Target, a toxin from Alphaproteobacteria, possibly one domain of a longer protein: MAHIHLQQKAQRDLIGLWQYSCDNWGDHQADVYLDALDQVFRLLADNPDLGVPCDEVRKGLRKQIHEKHLILYRTTGDTIQIIRVLAASMDYEAHLLK
Starting binder, a 91-residue minibinder: SNKELLKKIKEGKKIVEKLLANFDESFAKSVEEIKNSVDPDTPFAKKLVRILDHLVSVIENKKYSPHMKRIFLIVAYNRLESLEEKIEEEL

Modelled complex:
């Protein structure tokens, strides 16, 4: 089975997402949403071709939308690399370069 | 006092640091000791207890993978730092 690796920026994205959700809806709802995202990461690890290719932005990059967030990821060997988890309304090309 | 509460927050941060190093199966006992040492009637102490209770609940939840538990540990650490900063602003 493929392994999941959260890149450092993705970890910061998830921490910020949790805090935003907690501030607005409480820590239970924040946990529920983060758990849902983790389930999507596992689905992508088992099915890496599910996301839409974004080679025009970065070779090998794929994107998957879940609810209000965009998951940017790529595969290296049997590891899925979660690069970013951004708000779906965000200009992800600009944030990916930063 | 707020100074005593700051000391207990620092103890909580140390528990999280040990868990991030994958070291301490007795963390729940250490958390209970902190909770028992604070006055539950103060707003800052209530926030500390809530942060610690949430930490225990997510770390002990077997459905979470190691990478998710690491996120929750970092979240707990950040919540403790934010609480510490708010208390220091009132000193």
């Amino acid at each position: 089975m493929a392994h999941i690796h959260l890149q450092q920026k993705a970890q910061r994205d998830l921490i910020g997402l949790w805090q935003y959700s907690c501030d607005n809806w409480g820590d239970h709802q924040a946990d529920v949403y983060l758990d849902a995202l983790d389930q999507v990461f596992r689905l992508l690890a088992d099915n890496p071709d599910l996301g839409v290719p974004c080679d025009e932005v970065r070779k090998g990059l794929r994107k998957q939308i879940h609810e209000k967030h965009l998951i940017l990821y790529r595969t290296t060997g049997d590891t899925i690399q979660i690069i970013r988890v951004l708000a779906a309304s965000m200009d992800y090309e600009a944030h990916l370069l930063k | 006092s707020n100074k005593e509460l700051l000391k207990k927050i620092k103890e909580g941060k140390k528990i999280v640091e040990k868990l991030l190093a994958n070291f301490d199966e007795s963390f729940a006992k250490s958390v209970e000791e902190i909770k028992n040492s604070v006055d539950p009637d103060t707003p800052f102490a209530k926030k500390l207890v809530r942060i610690l209770d949430h930490l225990v609940s997510v770390i002990e939840n077997k459905k979470y993978s190691p990478h998710m538990k690491r996120i929750f540990l970092i979240v707990a650490y950040n919540r403790l730092e934010s609480l510490e900063e708010k208390i220091e602003e009132e000193l």

The structures and the outcomes below are all computed; nothing has been measured in a laboratory. The binder's modelled site on the target is a greasy groove with an acidic edge. Target residues I4, L6, L14, I15, W18 and L34 supply the nonpolar surface, while D27, D31, D35 and D38 supply negative charge, and R42 adds a positive charge near one end. The starting binder meets this site with helix 3, a loop and helix 4. From helix 3, R50 forms a salt bridge with target D27, and H54 contacts target W18, D27 and D31 and hydrogen-bonds to D31. From the loop, K63 pairs with target D35 and Y64 rests against the same residue. Helix 4 supplies most of the rest: H67, M68, I71, F72, I74 and V75 line the nonpolar surface, and R79 reaches both target W18 and D27. Each mutant below is compared with the parent, the best design so far.

The first mutation is F72M, on helix 4. It is neither favored nor disfavored by the calculation, and the parent stays as it is. F72 lies against target D31 and L34, and M72 touches the same two residues. The likely reason is that one large nonpolar side chain replaces another.

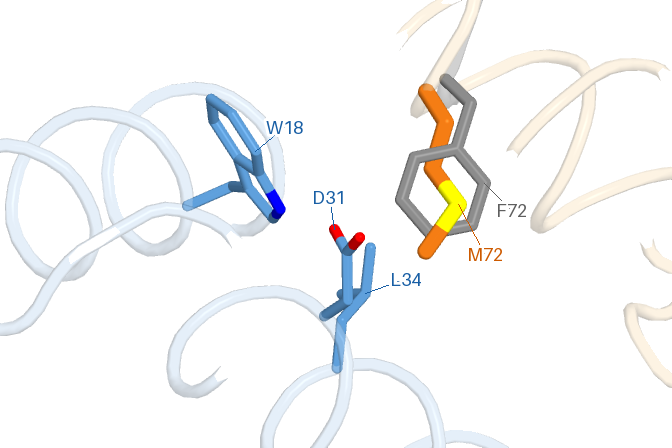
F72M near target W18, D31 and L34, with the old side chain gray, the new one orange and the target's residues blue. Here and below, any dashes link polar atoms that lie close in one sampled model; a bond that most other predictions lack is treated as absent in the text.

S65T/V75F changes the loop and helix 4 together. The double mutant is strongly disfavored, and the parent is kept. In the parent, S65 makes only faint contact with target D38 and R42, whereas V75 sits on target I15 and W18. The mutant has no reliably predicted placement, so there are no new contacts to compare. Phenylalanine is much bulkier than valine and may not fit, but the pair was tested together and neither mutation can be blamed alone.

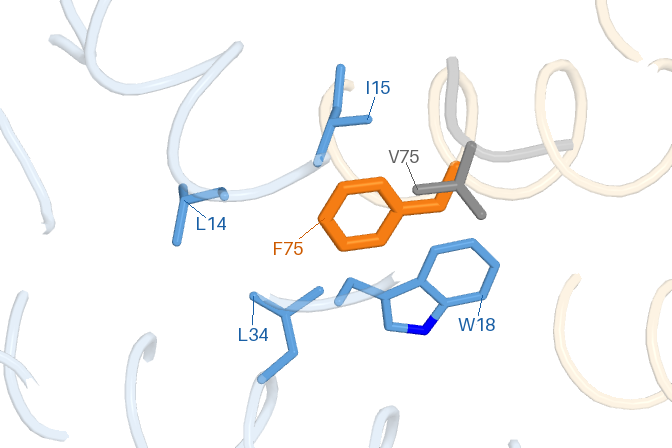
V75F near target L14, I15, W18 and L34.

M68K puts a charge on helix 4, and the calculation strongly disfavors it; the parent is unchanged. M68 covers target L34 and the nonpolar part of D38. Lysine could in principle pair with the nearby acids, yet the model finds no dependable binding arrangement. A plausible reading is that a charged side chain is a poor substitute for a nonpolar one against L34.

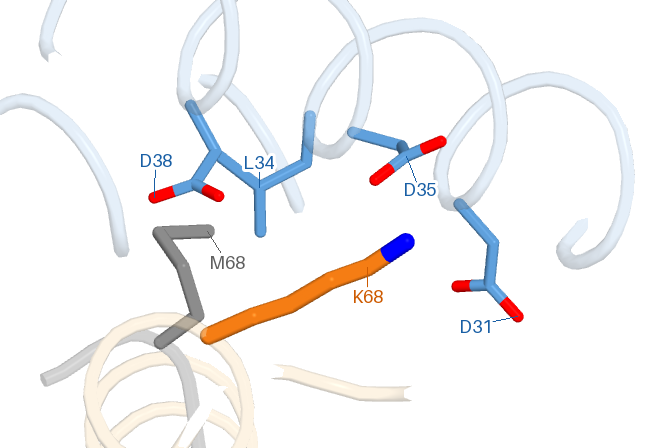
M68K near target D31, L34, D35 and D38.

H54W, on helix 3, is also strongly disfavored, and the parent carries on. H54 touches target W18, D27 and D31 and holds a hydrogen bond to D31. With tryptophan the prediction no longer settles on a trustworthy complex. The larger side chain may simply be too big for a place that histidine fills while bonding to an acid.

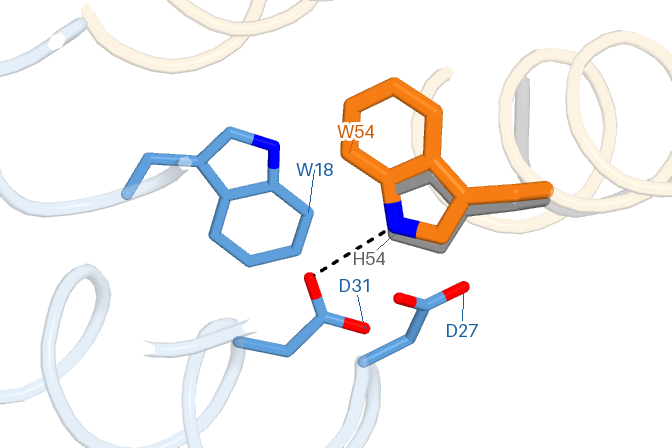
H54W near target W18, D27 and D31.

F72Y returns to the position where methionine was tried. This mutation is strongly favored, and the F72Y mutant becomes the parent. Y72 keeps the contacts with target D31 and L34 and adds a hydrogen bond to D35, and the neighboring binder residue Y64 gains one to D35 as well. Tyrosine keeps the aromatic ring of phenylalanine and adds a hydroxyl group, which probably suits a spot where nonpolar surface meets acid.

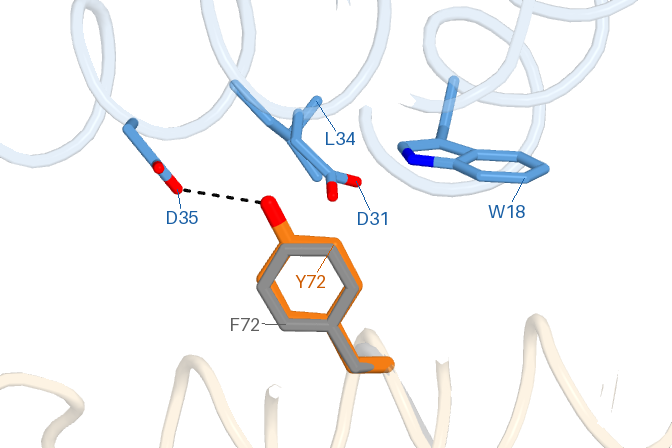
F72Y near target W18, D31, L34 and D35.

S65L/V75I again pairs the loop with helix 4, this time with two larger aliphatic side chains. The calculation strongly favors the double mutant, and it becomes the parent. L65 now rests on target R42, where S65 had only grazed it, and I75 reaches I15 as well as W18, where V75 in this parent touched W18 alone. The salt bridge from K63 to target D35 disappears. The added nonpolar contact presumably outweighs that loss, though this comparison cannot divide the gain between the two mutations.

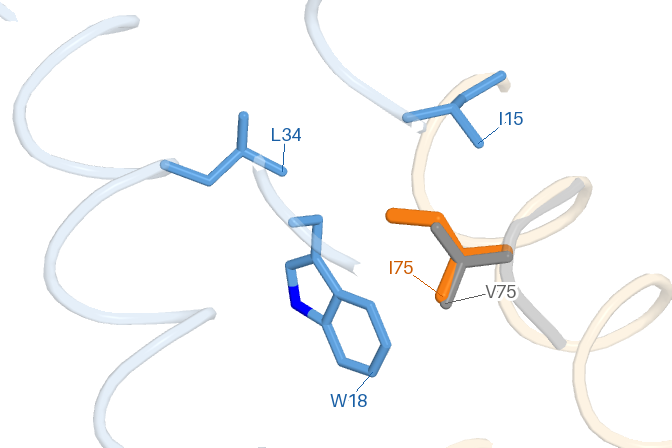
V75I near target I15, W18 and L34.

R70A/Y72H changes two positions on helix 4. The mutant is disfavored, and the parent remains. R70 only grazes target Q11, and A70 has no lasting contact. Y72 does far more in this parent: it touches target D31 and L34 and hydrogen-bonds both to D35 and to the backbone of D31. H72 keeps only weak contacts, and Y64 no longer rests on D35. The weakened contacts at position 72 are the likelier cause, but the pairing leaves that unproven.

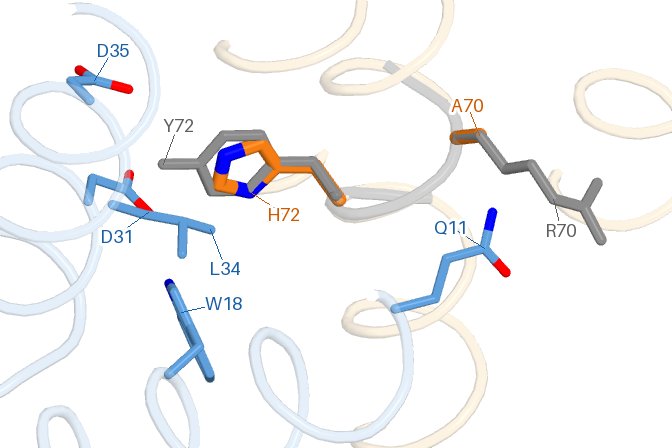
Y72H and R70A near target Q11, W18, D31, L34 and D35.

L65W enlarges the loop side chain, and the calculation disfavors it, leaving the parent in place. W65 keeps the contact with target R42 and adds I4, and K63 regains its salt bridge with D35. Against these gains, Y72 loses its hydrogen bond to the backbone of target D31. The bulk of tryptophan may disturb the neighboring contacts, so more contact at one position does not guarantee a better prediction overall.

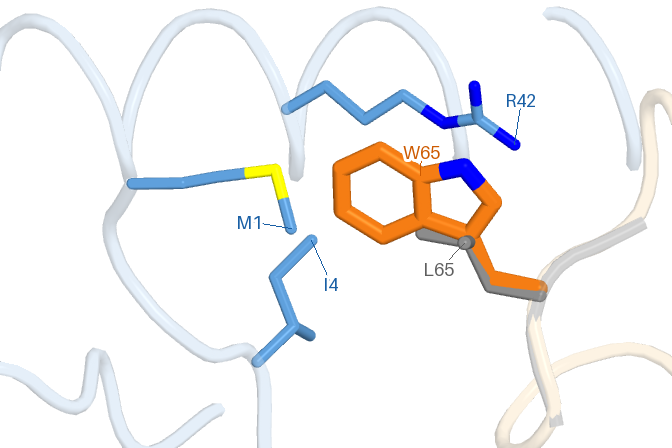
L65W near target M1, I4 and R42.

L65H, at the same position, is strongly disfavored, and the parent does not change. H65 still lies against target R42, just as L65 does, so the listed contacts do not explain the size of the loss. Histidine is more polar than leucine, which may matter here.

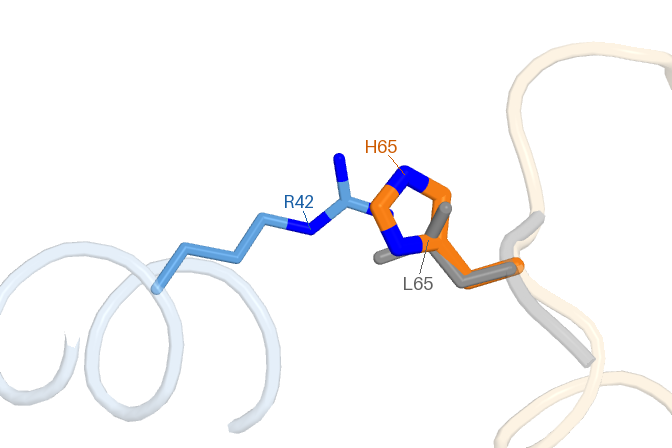
L65H near target R42.

I75V/R79A trims two neighboring side chains on helix 4. The mutant is strongly disfavored, so the parent stands. V75 still touches target I15 and W18, but A79 loses everything R79 provided: the contact with W18 and the salt bridge with D27. H54 gains contact with W18, which evidently does not compensate. The missing charge pair is an obvious suspect, although the valine mutation could contribute too.

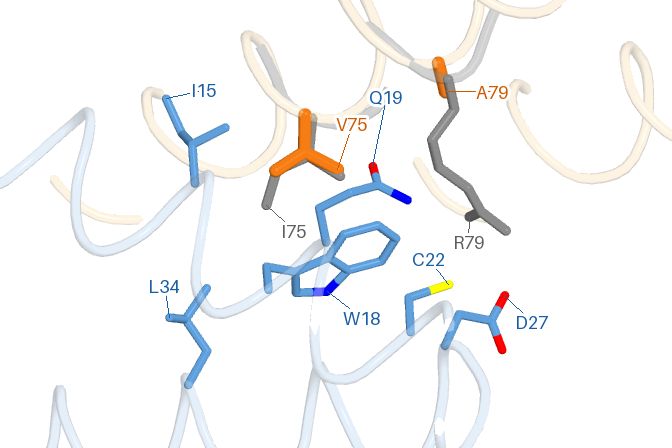
I75V and R79A near target I15, W18, Q19, C22, D27 and L34.

Y72N replaces the tyrosine with a small polar residue. This mutant is strongly disfavored, and the parent is retained. N72 barely reaches target L34 and makes neither of the hydrogen bonds that Y72 makes. The effect spreads: Y64 loses its contacts with D35, and H54 loses its contact with D27. Asparagine is polar but small and not aromatic, so it probably cannot cover the same surface.

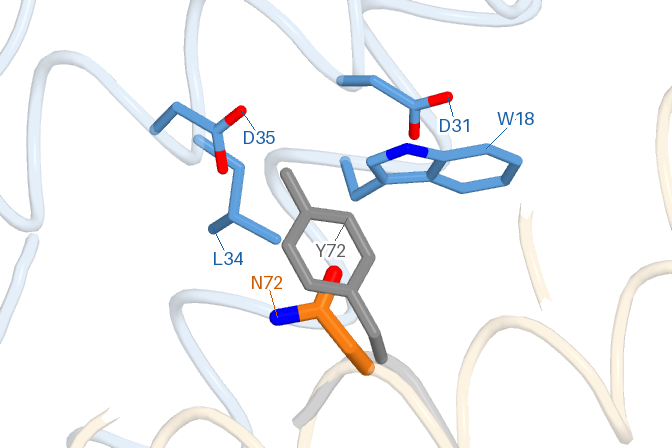
Y72N near target W18, D31, L34 and D35.

R70Q/Y72N repeats that mutation with a second one on helix 4. It too is strongly disfavored, and the parent holds. Q70 has no steady contact with the target, and N72 again only brushes L34. Since Y72N alone already gives a large loss, the result says little about R70Q beyond the fact that it does not rescue the asparagine.

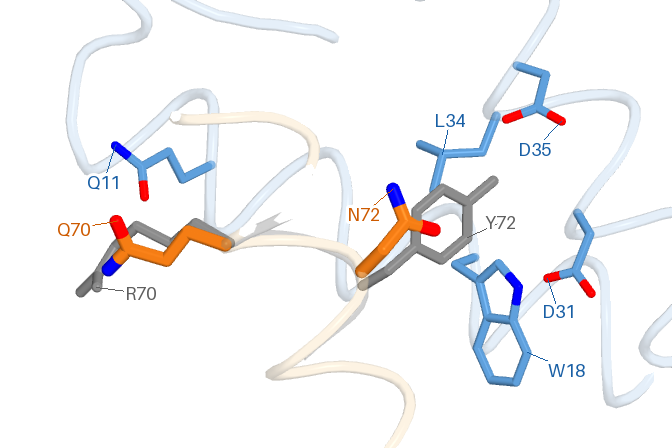
Y72N and R70Q near target Q11, W18, D31, L34 and D35.

I75V is now tested alone, and the calculation strongly disfavors it; I75 stays in the parent. V75 keeps its contact with target W18 but loses I15. One fewer carbon is a small change, yet the shorter side chain seems to leave the nonpolar surface less well filled. This also shows that valine is enough by itself for a large predicted loss, so the earlier I75V/R79A result cannot be assigned to R79A.

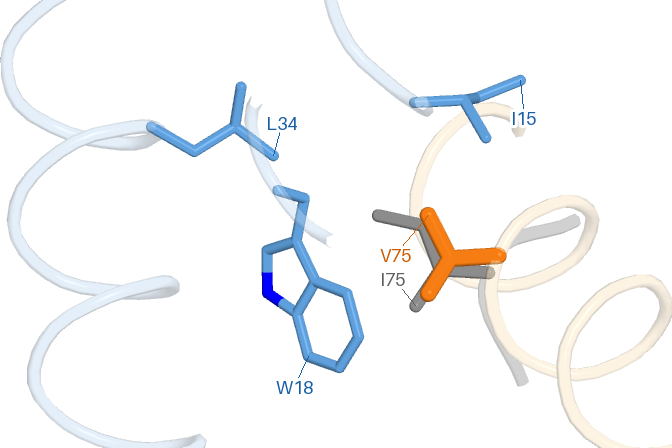
I75V near target I15, W18 and L34.

R50N/R79Y removes two arginines, one from helix 3 and one from helix 4. The mutant is strongly disfavored, and the parent is kept. N50 makes no lasting contact, and Y79 touches target W18 and Q19 with a hydrogen bond to Q19. Both salt bridges to target D27 are gone, and H54 no longer touches that residue. Losing two positive charges beside an acid is a reasonable explanation, but the two positions cannot be separated here.

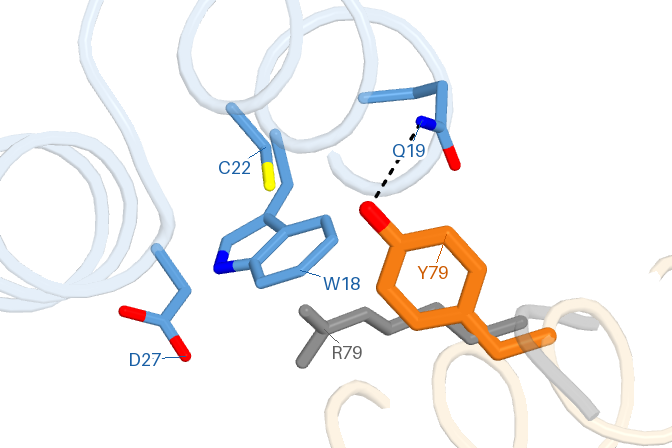
R79Y near target W18, Q19, C22 and D27.

Y72R tests a positive charge beside the acids, and it is disfavored; the parent does not move. On paper R72 does well, with salt bridges to target D31 and D35, a hydrogen bond to the backbone of D31 and contact with L34. However, Y64 loses both its contact and its hydrogen bond with D35. The new charge pairs apparently do not make up for the lost aromatic side chain and its effect on Y64.

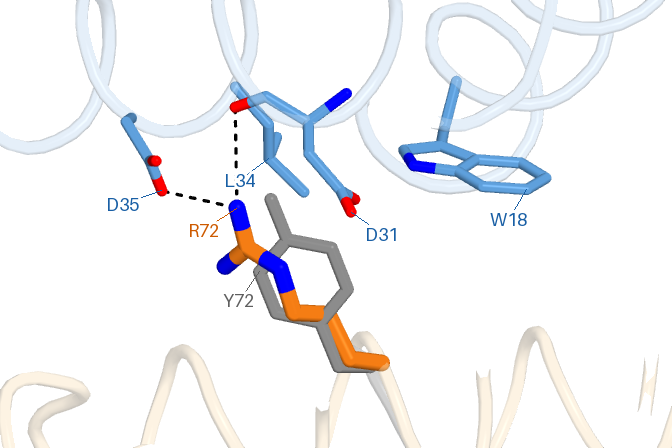
Y72R near target W18, D31, L34 and D35.

L65T/R79Y combines a loop mutation with one on helix 4. The calculation strongly disfavors the mutant, and the parent persists. It gives no believable bound arrangement, so only the old contacts can be discussed: L65 on target R42, and R79 on W18 and D27. Threonine is smaller and more polar than leucine, and tyrosine lacks arginine's charge, but the share of each mutation is unknown.

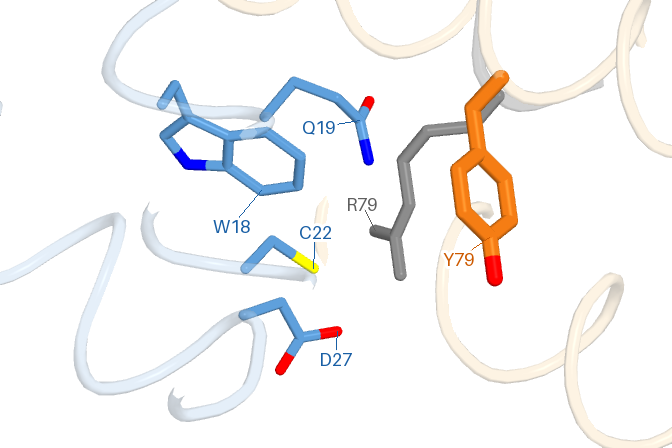
R79Y laid onto the earlier design's pose, near target W18, Q19, C22 and D27.

H67Y, at the start of helix 4, makes no real difference to the calculation, and the parent keeps its histidine. Y67 retains the contacts with target I4 and L6 and the hydrogen bond to D38, and it also rests against D38. Both side chains are aromatic and can hydrogen-bond, which probably explains why they are interchangeable.

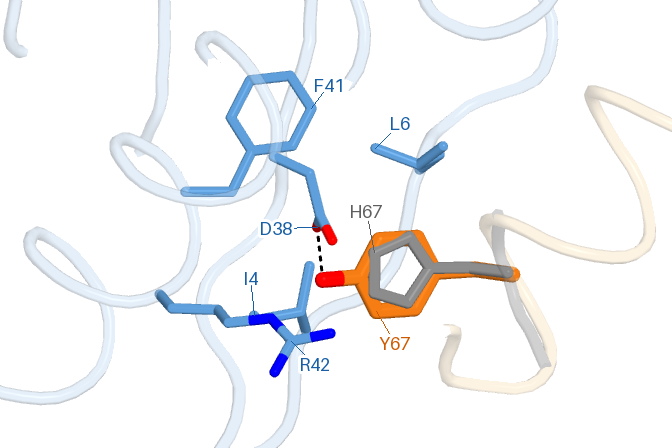
H67Y near target I4, L6, D38, F41 and R42.

R50Y tests helix 3 alone. The mutation is disfavored, and R50 is retained. Y50 still touches target D27 and hydrogen-bonds to it, but the salt bridge is gone and H54 loses its contact with D27. A neutral side chain seems a weaker partner for this acid than a positively charged one.

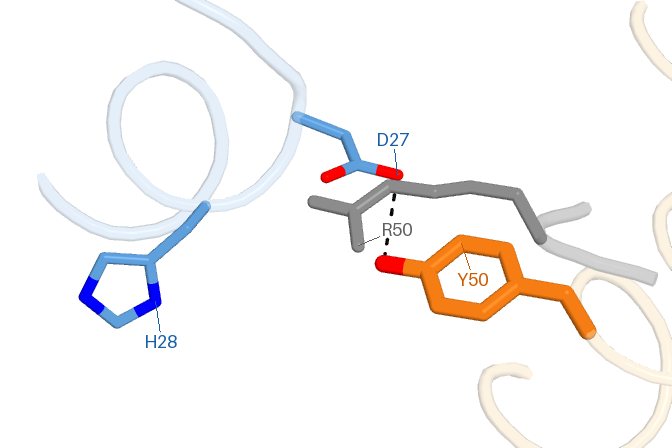
R50Y near target D27 and H28.

The best design overall is therefore the S65L/V75I mutant built on F72Y. It differs from the starting binder at three positions, and the calculation strongly favors it over that start.

Final binder, carrying S65L/F72Y/V75I: SNKELLKKIKEGKKIVEKLLANFDESFAKSVEEIKNSVDPDTPFAKKLVRILDHLVSVIENKKYLPHMKRIYLIIAYNRLESLEEKIEEEL

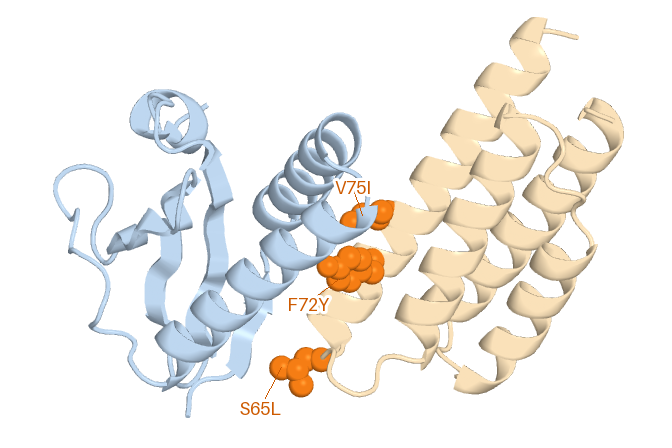
The whole final complex, with the target pale blue, the binder pale orange and the side chains that differ from the start shown as orange spheres.

For this target, the predictions favor a binder that covers the nonpolar groove and answers the acids at its edge. Position 72 is the clearest case. Tyrosine serves target D31, L34 and D35 together; phenylalanine and methionine cover part of that surface without the hydrogen bonds, while asparagine and arginine fall short of tyrosine, as does histidine when paired with R70A. Position 75 wants isoleucine against target I15 and W18: valine alone is clearly worse, and phenylalanine failed, though only alongside S65T. Position 68 should stay nonpolar over L34, since lysine is strongly disfavored.

At position 65, leucine against target R42 is preferred to tryptophan and histidine, though its benefit over serine was seen only together with V75I. Near target D27, a positive charge at position 50 is better than tyrosine. Arginine at 79 looks useful for the same reason, but it was never changed alone. Histidine at 54 should not become tryptophan, while position 67 accepts histidine or tyrosine. The things to avoid are charge over the nonpolar surface, small polar residues in place of the tyrosine, and extra bulk where the fit is already close.